# Antibody Fv variants against a Rhizobium/Agrobacterium DUF982 domain-containing protein

Target, the DUF982 domain-containing protein: MPLNDVPWTLPVRIRLQCGLERTFTGAYDALDFLENEWPLRHGKRHERAVKTCRGVLNGIIPSTVAREAFVAACLEAGMPSVLAPWKGKPKTHPARPARLVAH

Starting Fv, with heavy (H:) and light (L:) chains each numbered sequentially: VH: QVQLQQWGAGLLKPSETLSLTCAVYGVFYSFSILYWIRQPPGKGLEWIGEINVLGDNYYNPSLKSRVTISVDTSKNQFSLKLSSVTAADTAVYYCARQVFKILYPIYQLHVIWGQGTMVTVSS VL: DIQMTQSPSSLSASVGDRVTITCRASQSYSPSLNWYQQKPGKAPKLLIYAASMKASGVPSRFSGSGSGTDFTLTISSLQPEDFATYYCQQSSSDSDTFGQGTKLEIK

The predicted pose of the binder on its target:
């Protein structure tokens, strides 16, 4: 089955613990961050975000559920959502550097 | 905007099962976390547990053997059952809901509380 | 299991005073600490989340700080409506814990 990585209509901009800001555009790049780049111990919000992002990619969970769960997990880790610099229309990112692990 | 309404029996005898229900009004797609929290008269808040719309639940270890939290997504309701009650379970019981409201570009955390239900367990 | 200890347990203060309430966790955990305000007969109200983020509609006089095991709620200039009980709350991997509360009374 192809992955159901439809971009979020409302991307999430997160201030990382290092102070840099990063924009997440869908469940795929959010899940990659949750699994491979997470800076802290896994809390219960992290577990929920992983499950919901996987559910989106498998086509069984609405994309907005994963977006909200991801924001909650990031906030639990001290990485709040922040203002995006306004530069006109959001850019599109058609390719991703890494593949999700199939289940 | 989003409101919670809760109900259930307020007077119990020892050994009975407490059963409370909370209805969630408003945003259908924004469930993230649904809580039960209690407060004995004159005392502090105690987290009982939580559930999400996917059915994952987490319970206070001190209550876990007696607690069940469940969700009915067809009715937008979630419930608390606490078995084998004693006088120590006398408290105001609250349901609560954590949601994010999007005021693009910022996601704001909101926690919405029910009005509380006083539950008294007779001695 | 994380235990939360608030200090002080009660406090008397006057309108205009600067007030500091502390919350200490028994273990160092992520900065997922919340602060709630509760008035008698009412449900709690979220003031601060993630240690330092103000909830919607919370006046600028409220601020939160801290990390690791030590967290602080500050009210820079007390108003009459601020007399209430304040609770910290922290999540762990499988549970949440509230502090025992700090009652703030009119002097």
């Amino acid at each position: 089955m192809p992955l159901n990585d439809v971009p979020w209509t409302l991307p999430v901009r997160i201030r990382l613990q290092c102070g840099l800001e990063r924009t997440f555009t869908g469940a795929y790049d959010a899940l990659d961050f949750l699994e491979n780049e997470w800076p802290l111990r896994h809390g219960k919000r992290h577990e929920r975000a992983v499950k919901t992002c996987r559910g989106v990619l498998n086509g069984i969970i609405p994309s907005t559920v994963a977006r909200e769960a991801f924001v909650a997990a990031c906030l639990e880790a001290g990485m709040p959502s922040v203002l995006a610099p306004w530069k006109g229309k959001p850019k599109t990112h058609p390719a991703r550097p890494a593949r999700l692990v199939a289940h | 905007q989003v409101q919670l309404q809760q109900w259930g029996a307020g007077l119990l005898k020892p050994s009975e099962t407490l059963s409370l229900t909370c209805a969630v009004y408003g945003v259908f797609y924004s469930f993230s976390i649904l809580y039960w929290i209690r407060q004995p008269p004159g005392k502090g808040l105690e987290w009982i547990g939580e559930i999400n719309v996917l059915g994952d639940n987490y319970y206070n270890p001190s209550l876990k053997s007696r607690v069940t939290i469940s969700v009915d997504t067809s009715k937008n309701q979630f419930s608390l059952k606490l078995s084998s009650v004693t006088a120590a379970d006398t408290a105001v019981y609250y349901c609560a809901r954590q949601v994010f409201k999007i005021l693009y570009p910022i996601y704001q955390l909101h926690v919405i509380w029910g009005q509380g239900t006083m539950v008294t367990v007779s001695s | 299991d994380i235990q939360m200890t608030q200090s002080p347990s009660s406090l008397s203060a006057s309108v205009g005073d600067r007030v500091t309430i502390t919350c200490r966790a028994s273990q160092s955990y992520s900065p997922s600490l919340n602060w709630y305000q509760q008035k008698p007969g009412k449900a709690p109200k979220l003031l601060i989340y993630a240690a330092s983020m103000k909830a919607s509609g919370v006046p600028s006089r409220f601020s939160g700080s801290g990390s690791g095991t030590d967290f602080t709620l500050t009210i820079s200039s007390l108003q009459p409506e601020d007399f209430a009980t304040y609770y910290c709350q922290q999540s762990s991997s499988d549970s949440d814990t509230f502090g025992q509360g700090t009652k703030l009374e009119i002097k």

Every structure and binding outcome described here was computed, and none was measured.

## Trial 1: L:Met53→Lys

L:Met53→Lys probably left the binder holding the target less tightly than the current lead, here the starting design, which was retained. In CDR-L2, the methionine had rested against target Pro80 (residues without a chain prefix are the target's). The variant could not be placed reliably, so its new contacts were unknown. Lysine is similar in length, but its charged tip may have been a poor partner for the nonpolar proline ring.

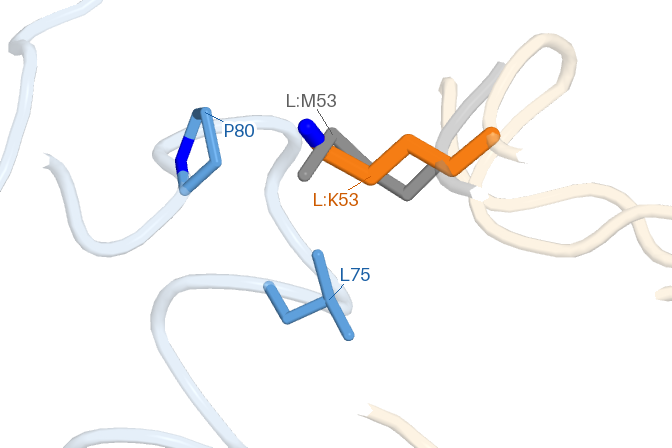
L:Met53→Lys near target Leu75 and Pro80, with the old side chain gray, the new one orange and target residues blue. Throughout, dashed lines are the polar contacts of just the one model drawn; the description keeps to bonds found in a majority of the models.

## Trial 2: H:Ile33→Gly + L:Ser32→Lys

H:Ile33→Gly + L:Ser32→Lys was a predicted loss for binding and was dropped. H:Ile33 in CDR-H1 had lain against Arg45, and L:Ser32 in CDR-L1 against Glu76. No dependable pose emerged. Glycine removed a whole contacting side chain, while lysine, though complementary to Glu76, may have been too long or too close to Arg45.

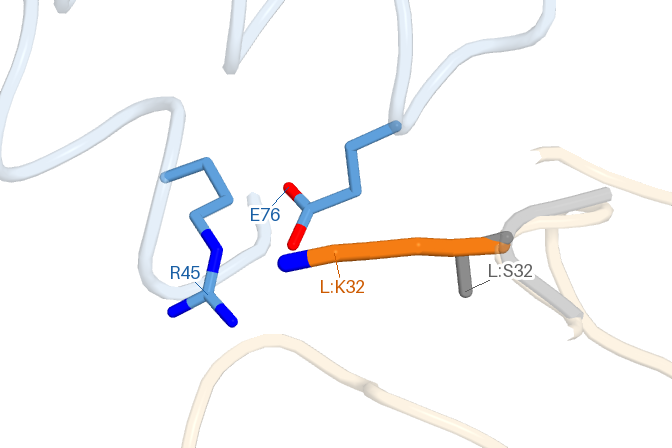
L:Ser32→Lys near target Arg45 and Glu76, with the variant overlaid on the earlier pose.

## Trial 3: H:Ser32→Tyr + L:Ser30→Thr + L:Ser32→Arg

Adding H:Ser32→Tyr + L:Ser30→Thr + L:Ser32→Arg was expected to weaken binding, and the lead stood. H:Ser32 had only grazed Arg48, while L:Ser30 hydrogen-bonded to the backbone of Glu76 and L:Ser32 sat against that residue. The variant's placement was uncertain. Each change enlarged a serine, so crowding was plausible, but no single change could be blamed.

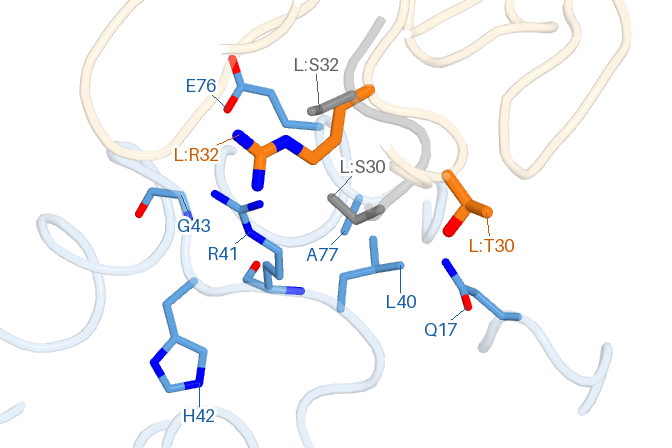
L:Ser32→Arg and L:Ser30→Thr near target Arg41, Glu76 and Ala77.

## Trial 4: H:Phe31→Leu + H:Tyr58→Gln

For H:Phe31→Leu + H:Tyr58→Gln, predicted affinity was lower than for the lead, and neither change was kept. H:Phe31 had made marginal contact with Glu68. H:Tyr58 in CDR-H2 had done more, lying against Lys44 and hydrogen-bonding to Glu47. The new arrangement was unresolved. Glutamine can hydrogen-bond but lacks a broad ring to support the lysine chain, a possible cost.

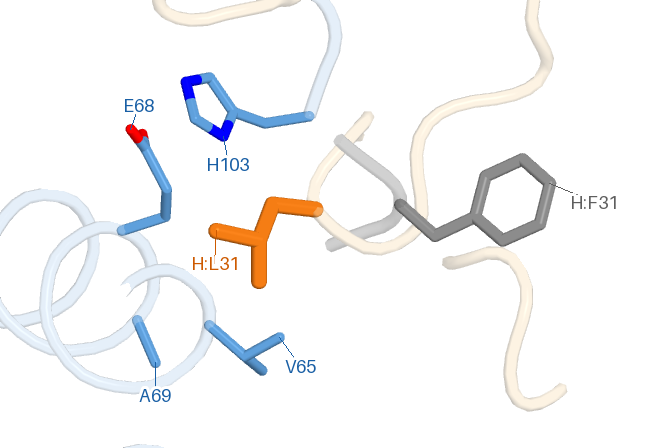
H:Phe31→Leu near target Val65, Glu68 and Ala69.

## Trial 5: H:Glu50→Lys + H:Leu54→Val + H:Tyr104→Thr

The variant H:Glu50→Lys + H:Leu54→Val + H:Tyr104→Thr behaved as a poorer binder in the model and was discarded. H:Glu50 had formed salt bridges with Lys44 and Arg45, H:Leu54 had brushed Thr52 and Ile61, and H:Tyr104 had contacted Leu10. Without a trustworthy pose the cause remained open, although reversing a charge beside basic target residues was the likeliest liability.

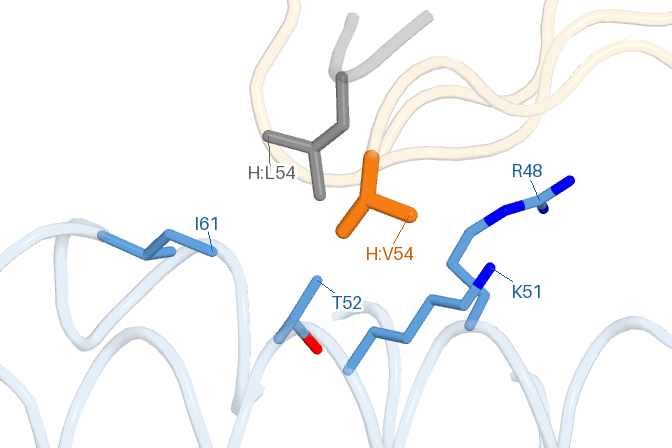
H:Leu54→Val near target Thr52 and Ile61, with the variant overlaid on the earlier pose.

## Trial 6: H:Leu54→Met + H:Phe100→Trp + H:Leu109→His

The sequence containing H:Leu54→Met + H:Phe100→Trp + H:Leu109→His was predicted to bind more loosely and was not retained. H:Leu54 had been peripheral, but in CDR-H3, H:Phe100 covered Val71, Ala72 and Leu75, and H:Leu109 also met Leu75. The model did not settle on a binding mode. This nonpolar helix face may have accommodated the larger tryptophan or the polar histidine poorly.

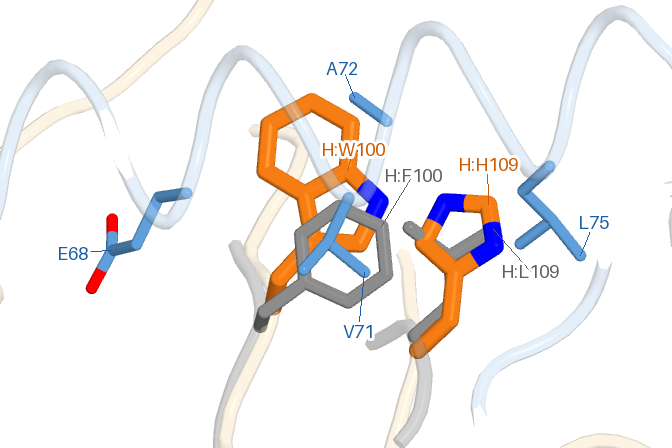
H:Phe100→Trp and H:Leu109→His near target Val71, Ala72 and Leu75, with the variant overlaid on the earlier pose.

## Trial 7: H:Ser32→Thr + H:Leu54→Asp

H:Ser32→Thr + H:Leu54→Asp probably loosened binding, according to the prediction, so the lead was unchanged. The original residues had made only glancing contacts, H:Ser32 with Arg48 and H:Leu54 with Thr52 and Ile61. The variant lacked a reliable pose, and such light contacts did not explain the decline.

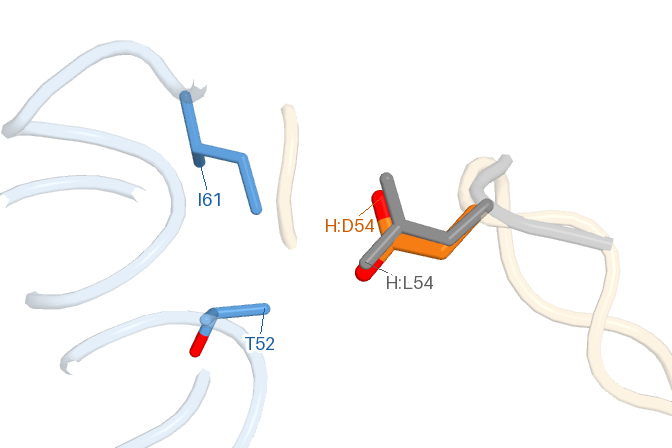
H:Leu54→Asp near target Thr52 and Ile61, with the variant overlaid on the earlier pose.

## Trial 8: H:Phe31→Leu + H:Asp56→Asn + H:Phe100→Tyr

H:Phe31→Leu + H:Asp56→Asn + H:Phe100→Tyr counted as a setback for predicted binding and was set aside. H:Phe31 had skimmed Glu68, H:Asp56 had formed a salt bridge with Lys51, and H:Phe100 had covered the nonpolar helix face. The new contacts could not be established. Asparagine removed the charge needed for that bridge, and tyrosine added a hydroxyl near nonpolar residues; either could have contributed.

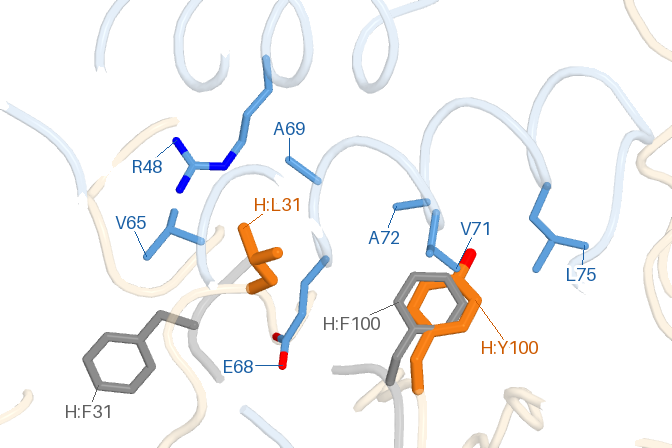
H:Phe100→Tyr and H:Phe31→Leu near target Glu68, Val71, Ala72 and Leu75.

## Trial 9: H:Asn52→Arg + L:Ser93→Arg

Introducing H:Asn52→Arg + L:Ser93→Arg was expected to make binding weaker, and both changes were dropped. H:Asn52 in CDR-H2 had lain against Arg48, while L:Ser93 in CDR-L3 bordered His42, Gly43 and Lys44. The complex was not modelled with confidence. Both arginines brought positive charge toward an already basic region, suggesting repulsion.

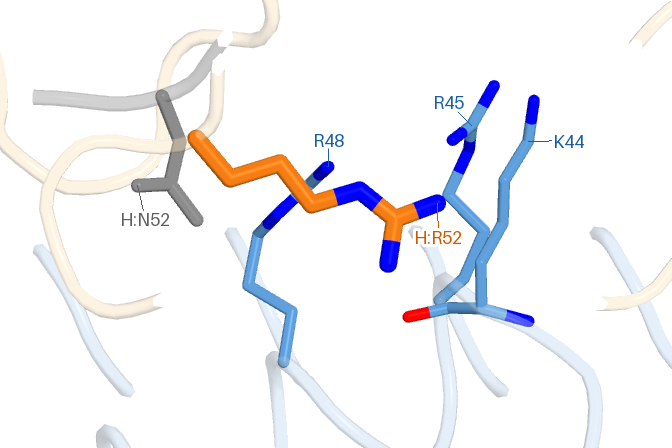
H:Asn52→Arg near target Lys44, Arg45 and Arg48, with the variant overlaid on the earlier pose.

## Trial 10: H:Asp56→Gly + L:Ser32→Gly + L:Tyr49→His

With H:Asp56→Gly + L:Ser32→Gly + L:Tyr49→His, computed affinity fell below that of the lead, which stayed in place. H:Asp56 had paired with Lys51, L:Ser32 had contacted Glu76, and the framework residue L:Tyr49 had rested on Leu75. The variant's position was indeterminate. Every change shrank a contacting residue, and lost surface or lost charge could have accounted for the result.

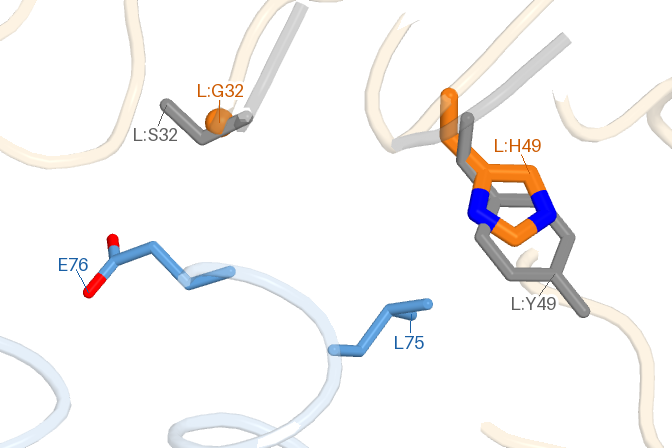
L:Ser32→Gly and L:Tyr49→His near target Leu75 and Glu76.

## Trial 11: H:Tyr58→Glu + H:Ile102→Trp

The variant H:Tyr58→Glu + H:Ile102→Trp behaved much like the lead in predicted binding and did not replace it. H:Glu58 kept the contact with Lys44 and exchanged the hydrogen bond to Glu47 for a salt bridge with Arg48. H:Trp102 met Leu10, as isoleucine had. H:Asp56 gained contact with Arg48, but H:Tyr104 left Leu10, and H:Tyr107 left Val71 and Ser81. The added charge pairing may have been offset by these CDR-H3 losses.

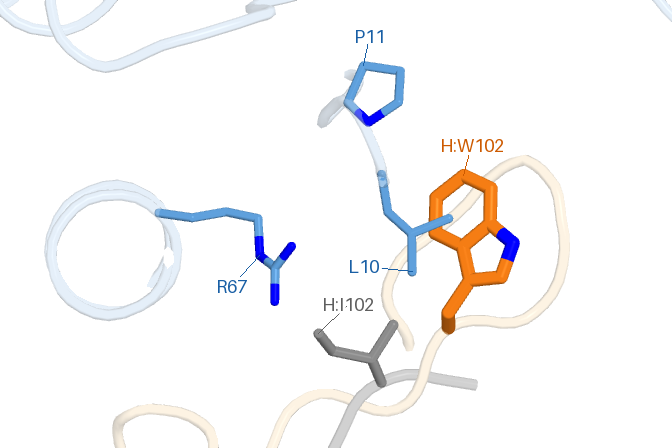
H:Ile102→Trp near target Leu10, Pro11 and Arg67.

## Trial 12: H:Asn52→Asp

The sequence containing H:Asn52→Asp was predicted to bind far more tightly and became the current lead. Aspartate preserved asparagine's contact with Arg48 and added a salt bridge to it. H:Glu50 also reached Arg48, and H:Phe31 gained a backbone hydrogen bond to Glu68 and contact with Ala69. Contacts of H:Tyr107 with Ser81 and L:Met53 with Pro80 lapsed. Because the two side chains are almost identical in shape, this single change pointed to negative charge beside Arg48 as the source of the gain.

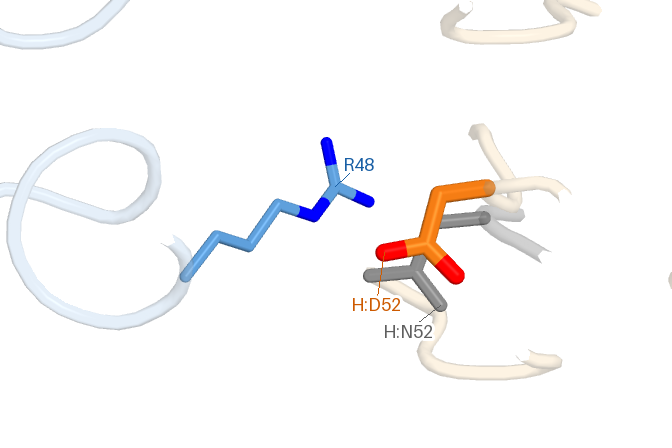
H:Asn52→Asp beside target Arg48.

## Trial 13: H:Pro105→Ala + H:Tyr107→Arg + L:Tyr49→Asn

H:Pro105→Ala + H:Tyr107→Arg + L:Tyr49→Asn probably left binding far weaker in the modelled complex, and none was carried forward. H:Ala105 traded proline's packing against Leu83 for a backbone hydrogen bond. H:Tyr107 had contacted Val12 and Val71 and hydrogen-bonded to Arg67. Arginine lost those interactions and, although it still bonded to Ser81 and formed a salt bridge with Glu68, placed a like charge near Arg67. L:Asn49 scarcely reached Leu75, and H:Ser30 and H:Phe31 lost hydrogen bonds to Glu68. The new polar interactions apparently could not offset repulsion and reduced nonpolar contact.

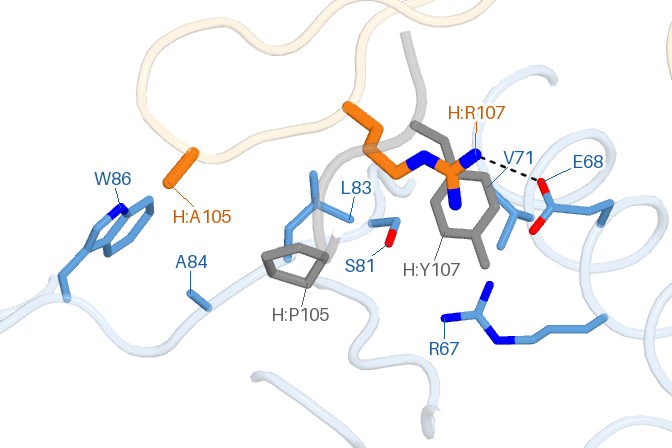
H:Tyr107→Arg and H:Pro105→Ala near target Arg67, Glu68, Ser81 and Leu83.

## Trial 14: H:Tyr58→Gln + H:Phe100→Tyr

H:Tyr58→Gln + H:Phe100→Tyr amounted to a predicted loss for binding, and the lead was retained. H:Gln58 still met Lys44 but gave up tyrosine's contact with Arg48 and hydrogen bond to Glu47. H:Tyr100 kept Ala72 and Leu75 but lost Val71. Elsewhere, H:Ser30 released Glu68, H:Tyr107 left Val12, and L:Ser93 lost its backbone bond with Lys44. Unlike glutamate in trial 11, glutamine offered no charge to compensate for the missing ring, though its effect was not isolated.

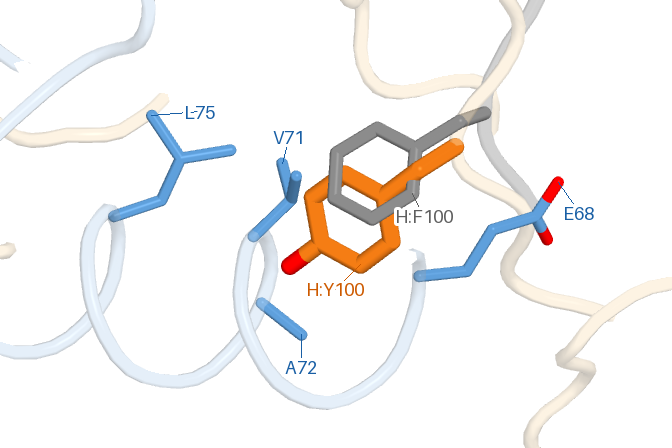
H:Phe100→Tyr near target Glu68, Val71, Ala72 and Leu75.

## Trial 15: H:Phe31→Tyr + H:Ile106→Val + L:Ser30→Asp

Adding H:Phe31→Tyr + H:Ile106→Val + L:Ser30→Asp was expected to tighten binding, and all three entered the current lead. H:Tyr31 stayed against Glu68 and Ala69 but lost Val65 and the backbone bond to Glu68. H:Val106 kept Val82 but not Leu83. L:Asp30 gave up the bond to the Glu76 backbone and merely brushed Leu40.

These local losses did not explain the improvement. It may have arisen elsewhere: H:Asp56 formed a salt bridge with Arg48, H:Ile102 contacted Leu83, and H:Pro105 gained a backbone bond with Leu83. However, H:Ser30, H:Phe100 and H:Tyr104 also lost interactions, with Glu68, Val71 and Leu10 respectively.

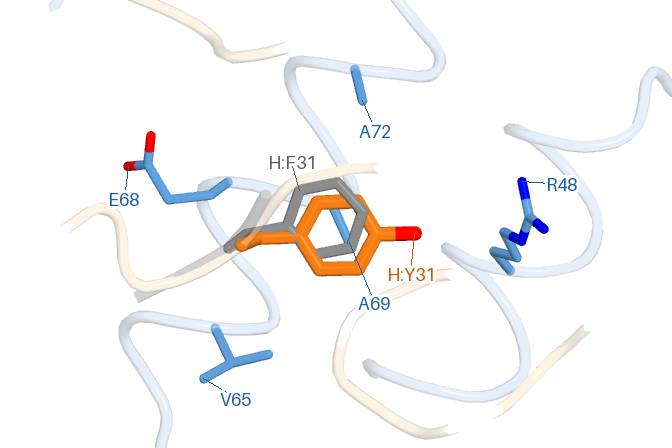
H:Phe31→Tyr near target Val65, Glu68 and Ala69.

## Trial 16: H:Asp52→Tyr

For H:Asp52→Tyr, predicted affinity was far lower than for the lead, so aspartate stayed. Tyrosine still lay against Arg48 but could not form the salt bridge. H:Asp56 also lost its salt bridge and backbone hydrogen bond to Arg48, and H:Tyr31 left Ala69. Together with the asparagine and arginine variants, this suggested that the position needed a compact acid and that contact alone was insufficient.

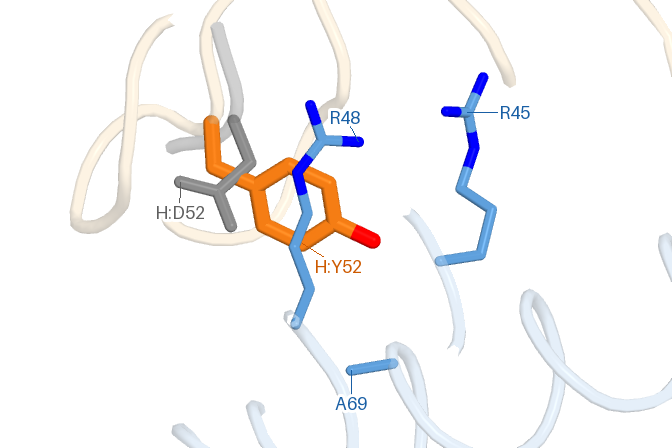
H:Asp52→Tyr near target Arg45, Arg48 and Ala69.

## Trial 17: L:Pro31→Asn + L:Ala51→Ile

The variant L:Pro31→Asn + L:Ala51→Ile behaved as a weaker binder in the prediction and was not kept. L:Pro31 had nestled against Leu40 and Ala77, whereas asparagine only grazed Glu76. Neither residue at L:51 contacted the target consistently. L:Tyr29 also left Arg41, and L:Met53 left Gly78. The light chain thus engaged less of the target, possibly because the bulkier isoleucine or the loss of proline shifted its loops.

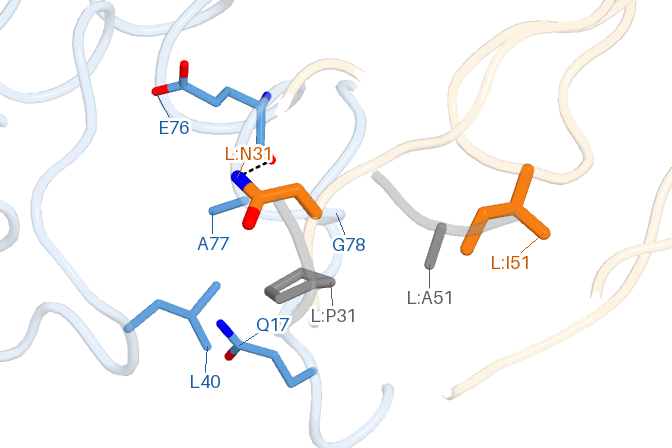
L:Pro31→Asn and L:Ala51→Ile near target Leu40, Glu76, Ala77 and Gly78.

## Trial 18: H:Phe100→Leu + L:Pro31→Asn

The sequence containing H:Phe100→Leu + L:Pro31→Asn was predicted to bind more tightly and became the current lead. Phenylalanine had contacted Ala72 and Leu75; leucine lay against Glu68, Val71 and Ala72. L:Asn31 lost Leu40 and Ala77 and found no stable partner. H:Ser30 and H:Tyr31 regained hydrogen bonds to Glu68, while H:Tyr107 released Glu68 and H:Val106 left Val82.

The smaller leucine may have let CDR-H1 settle against the helix, consistent with the weaker predictions for variants carrying tryptophan or tyrosine here. L:Pro31→Asn had also appeared in the weaker variant of trial 17, making leucine the likelier contributor, but neither change was tested alone.

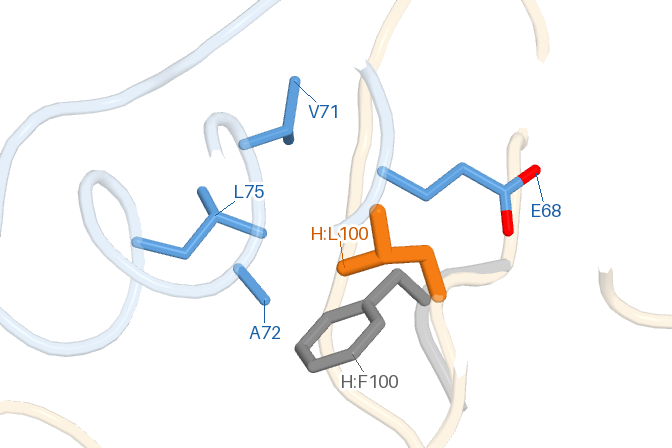
H:Phe100→Leu near target Glu68, Val71, Ala72 and Leu75.

## Final design

The best design overall came from trial 18. It carried H:Phe31→Tyr + H:Asn52→Asp + H:Phe100→Leu + H:Ile106→Val + L:Ser30→Asp + L:Pro31→Asn. Its interface was modelled with confidence, and its predicted binding was far better than that of the starting design.

Final sequence: VH: QVQLQQWGAGLLKPSETLSLTCAVYGVFYSYSILYWIRQPPGKGLEWIGEIDVLGDNYYNPSLKSRVTISVDTSKNQFSLKLSSVTAADTAVYYCARQVLKILYPVYQLHVIWGQGTMVTVSS VL: DIQMTQSPSSLSASVGDRVTITCRASQSYDNSLNWYQQKPGKAPKLLIYAASMKASGVPSRFSGSGSGTDFTLTISSLQPEDFATYYCQQSSSDSDTFGQGTKLEIK

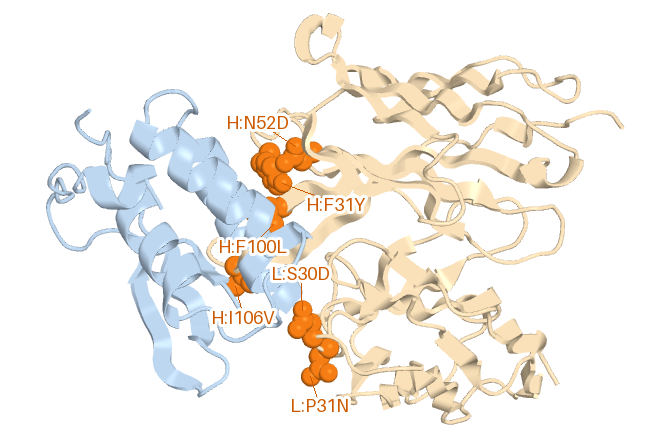
The final complex, with the target pale blue, the binder pale orange and side chains that differ from the start shown as orange spheres.

## What the predictions favored for this target

The predictions favored acidic side chains facing the basic helix that bears Lys44 and Arg48. H:Asp52 was the best-supported choice, since single changes to it and away from it both had large effects. H:Glu50 and H:Asp56 joined it at Arg48, while H:Glu50 and L:Asp96 paired with Lys44. H:Tyr58 lay against both residues, and the small hydroxyl side chains of L:Ser32 and L:Ser91 hydrogen-bonded to Arg45.

On the helix spanning Thr64 to Ala77, the models favored mostly nonpolar cover: H:Leu100 at Val71 and Ala72, H:Leu109 and L:Tyr49 at Leu75, and H:Tyr31 at Val65 and Ala69. H:Ser30 and the H:Tyr31 backbone supplied hydrogen bonds to Glu68, and H:Gln98 to Glu76. The aromatic H:Tyr107 linked Val71 to the Ser81–Leu83 strand, where it and H:Pro105 made backbone bonds. L:Met53 provided an uncharged contact at Gly78 and Pro80.

The predictions disfavored tyrosine at H:52 and lysine at L:53, each tested alone. Combined changes gave less certain grounds for avoiding positive charge near Lys44, Arg48 or Arg67, removal of the H:Asp56 charge, larger rings at H:100, and smaller polar replacements for L:Tyr49.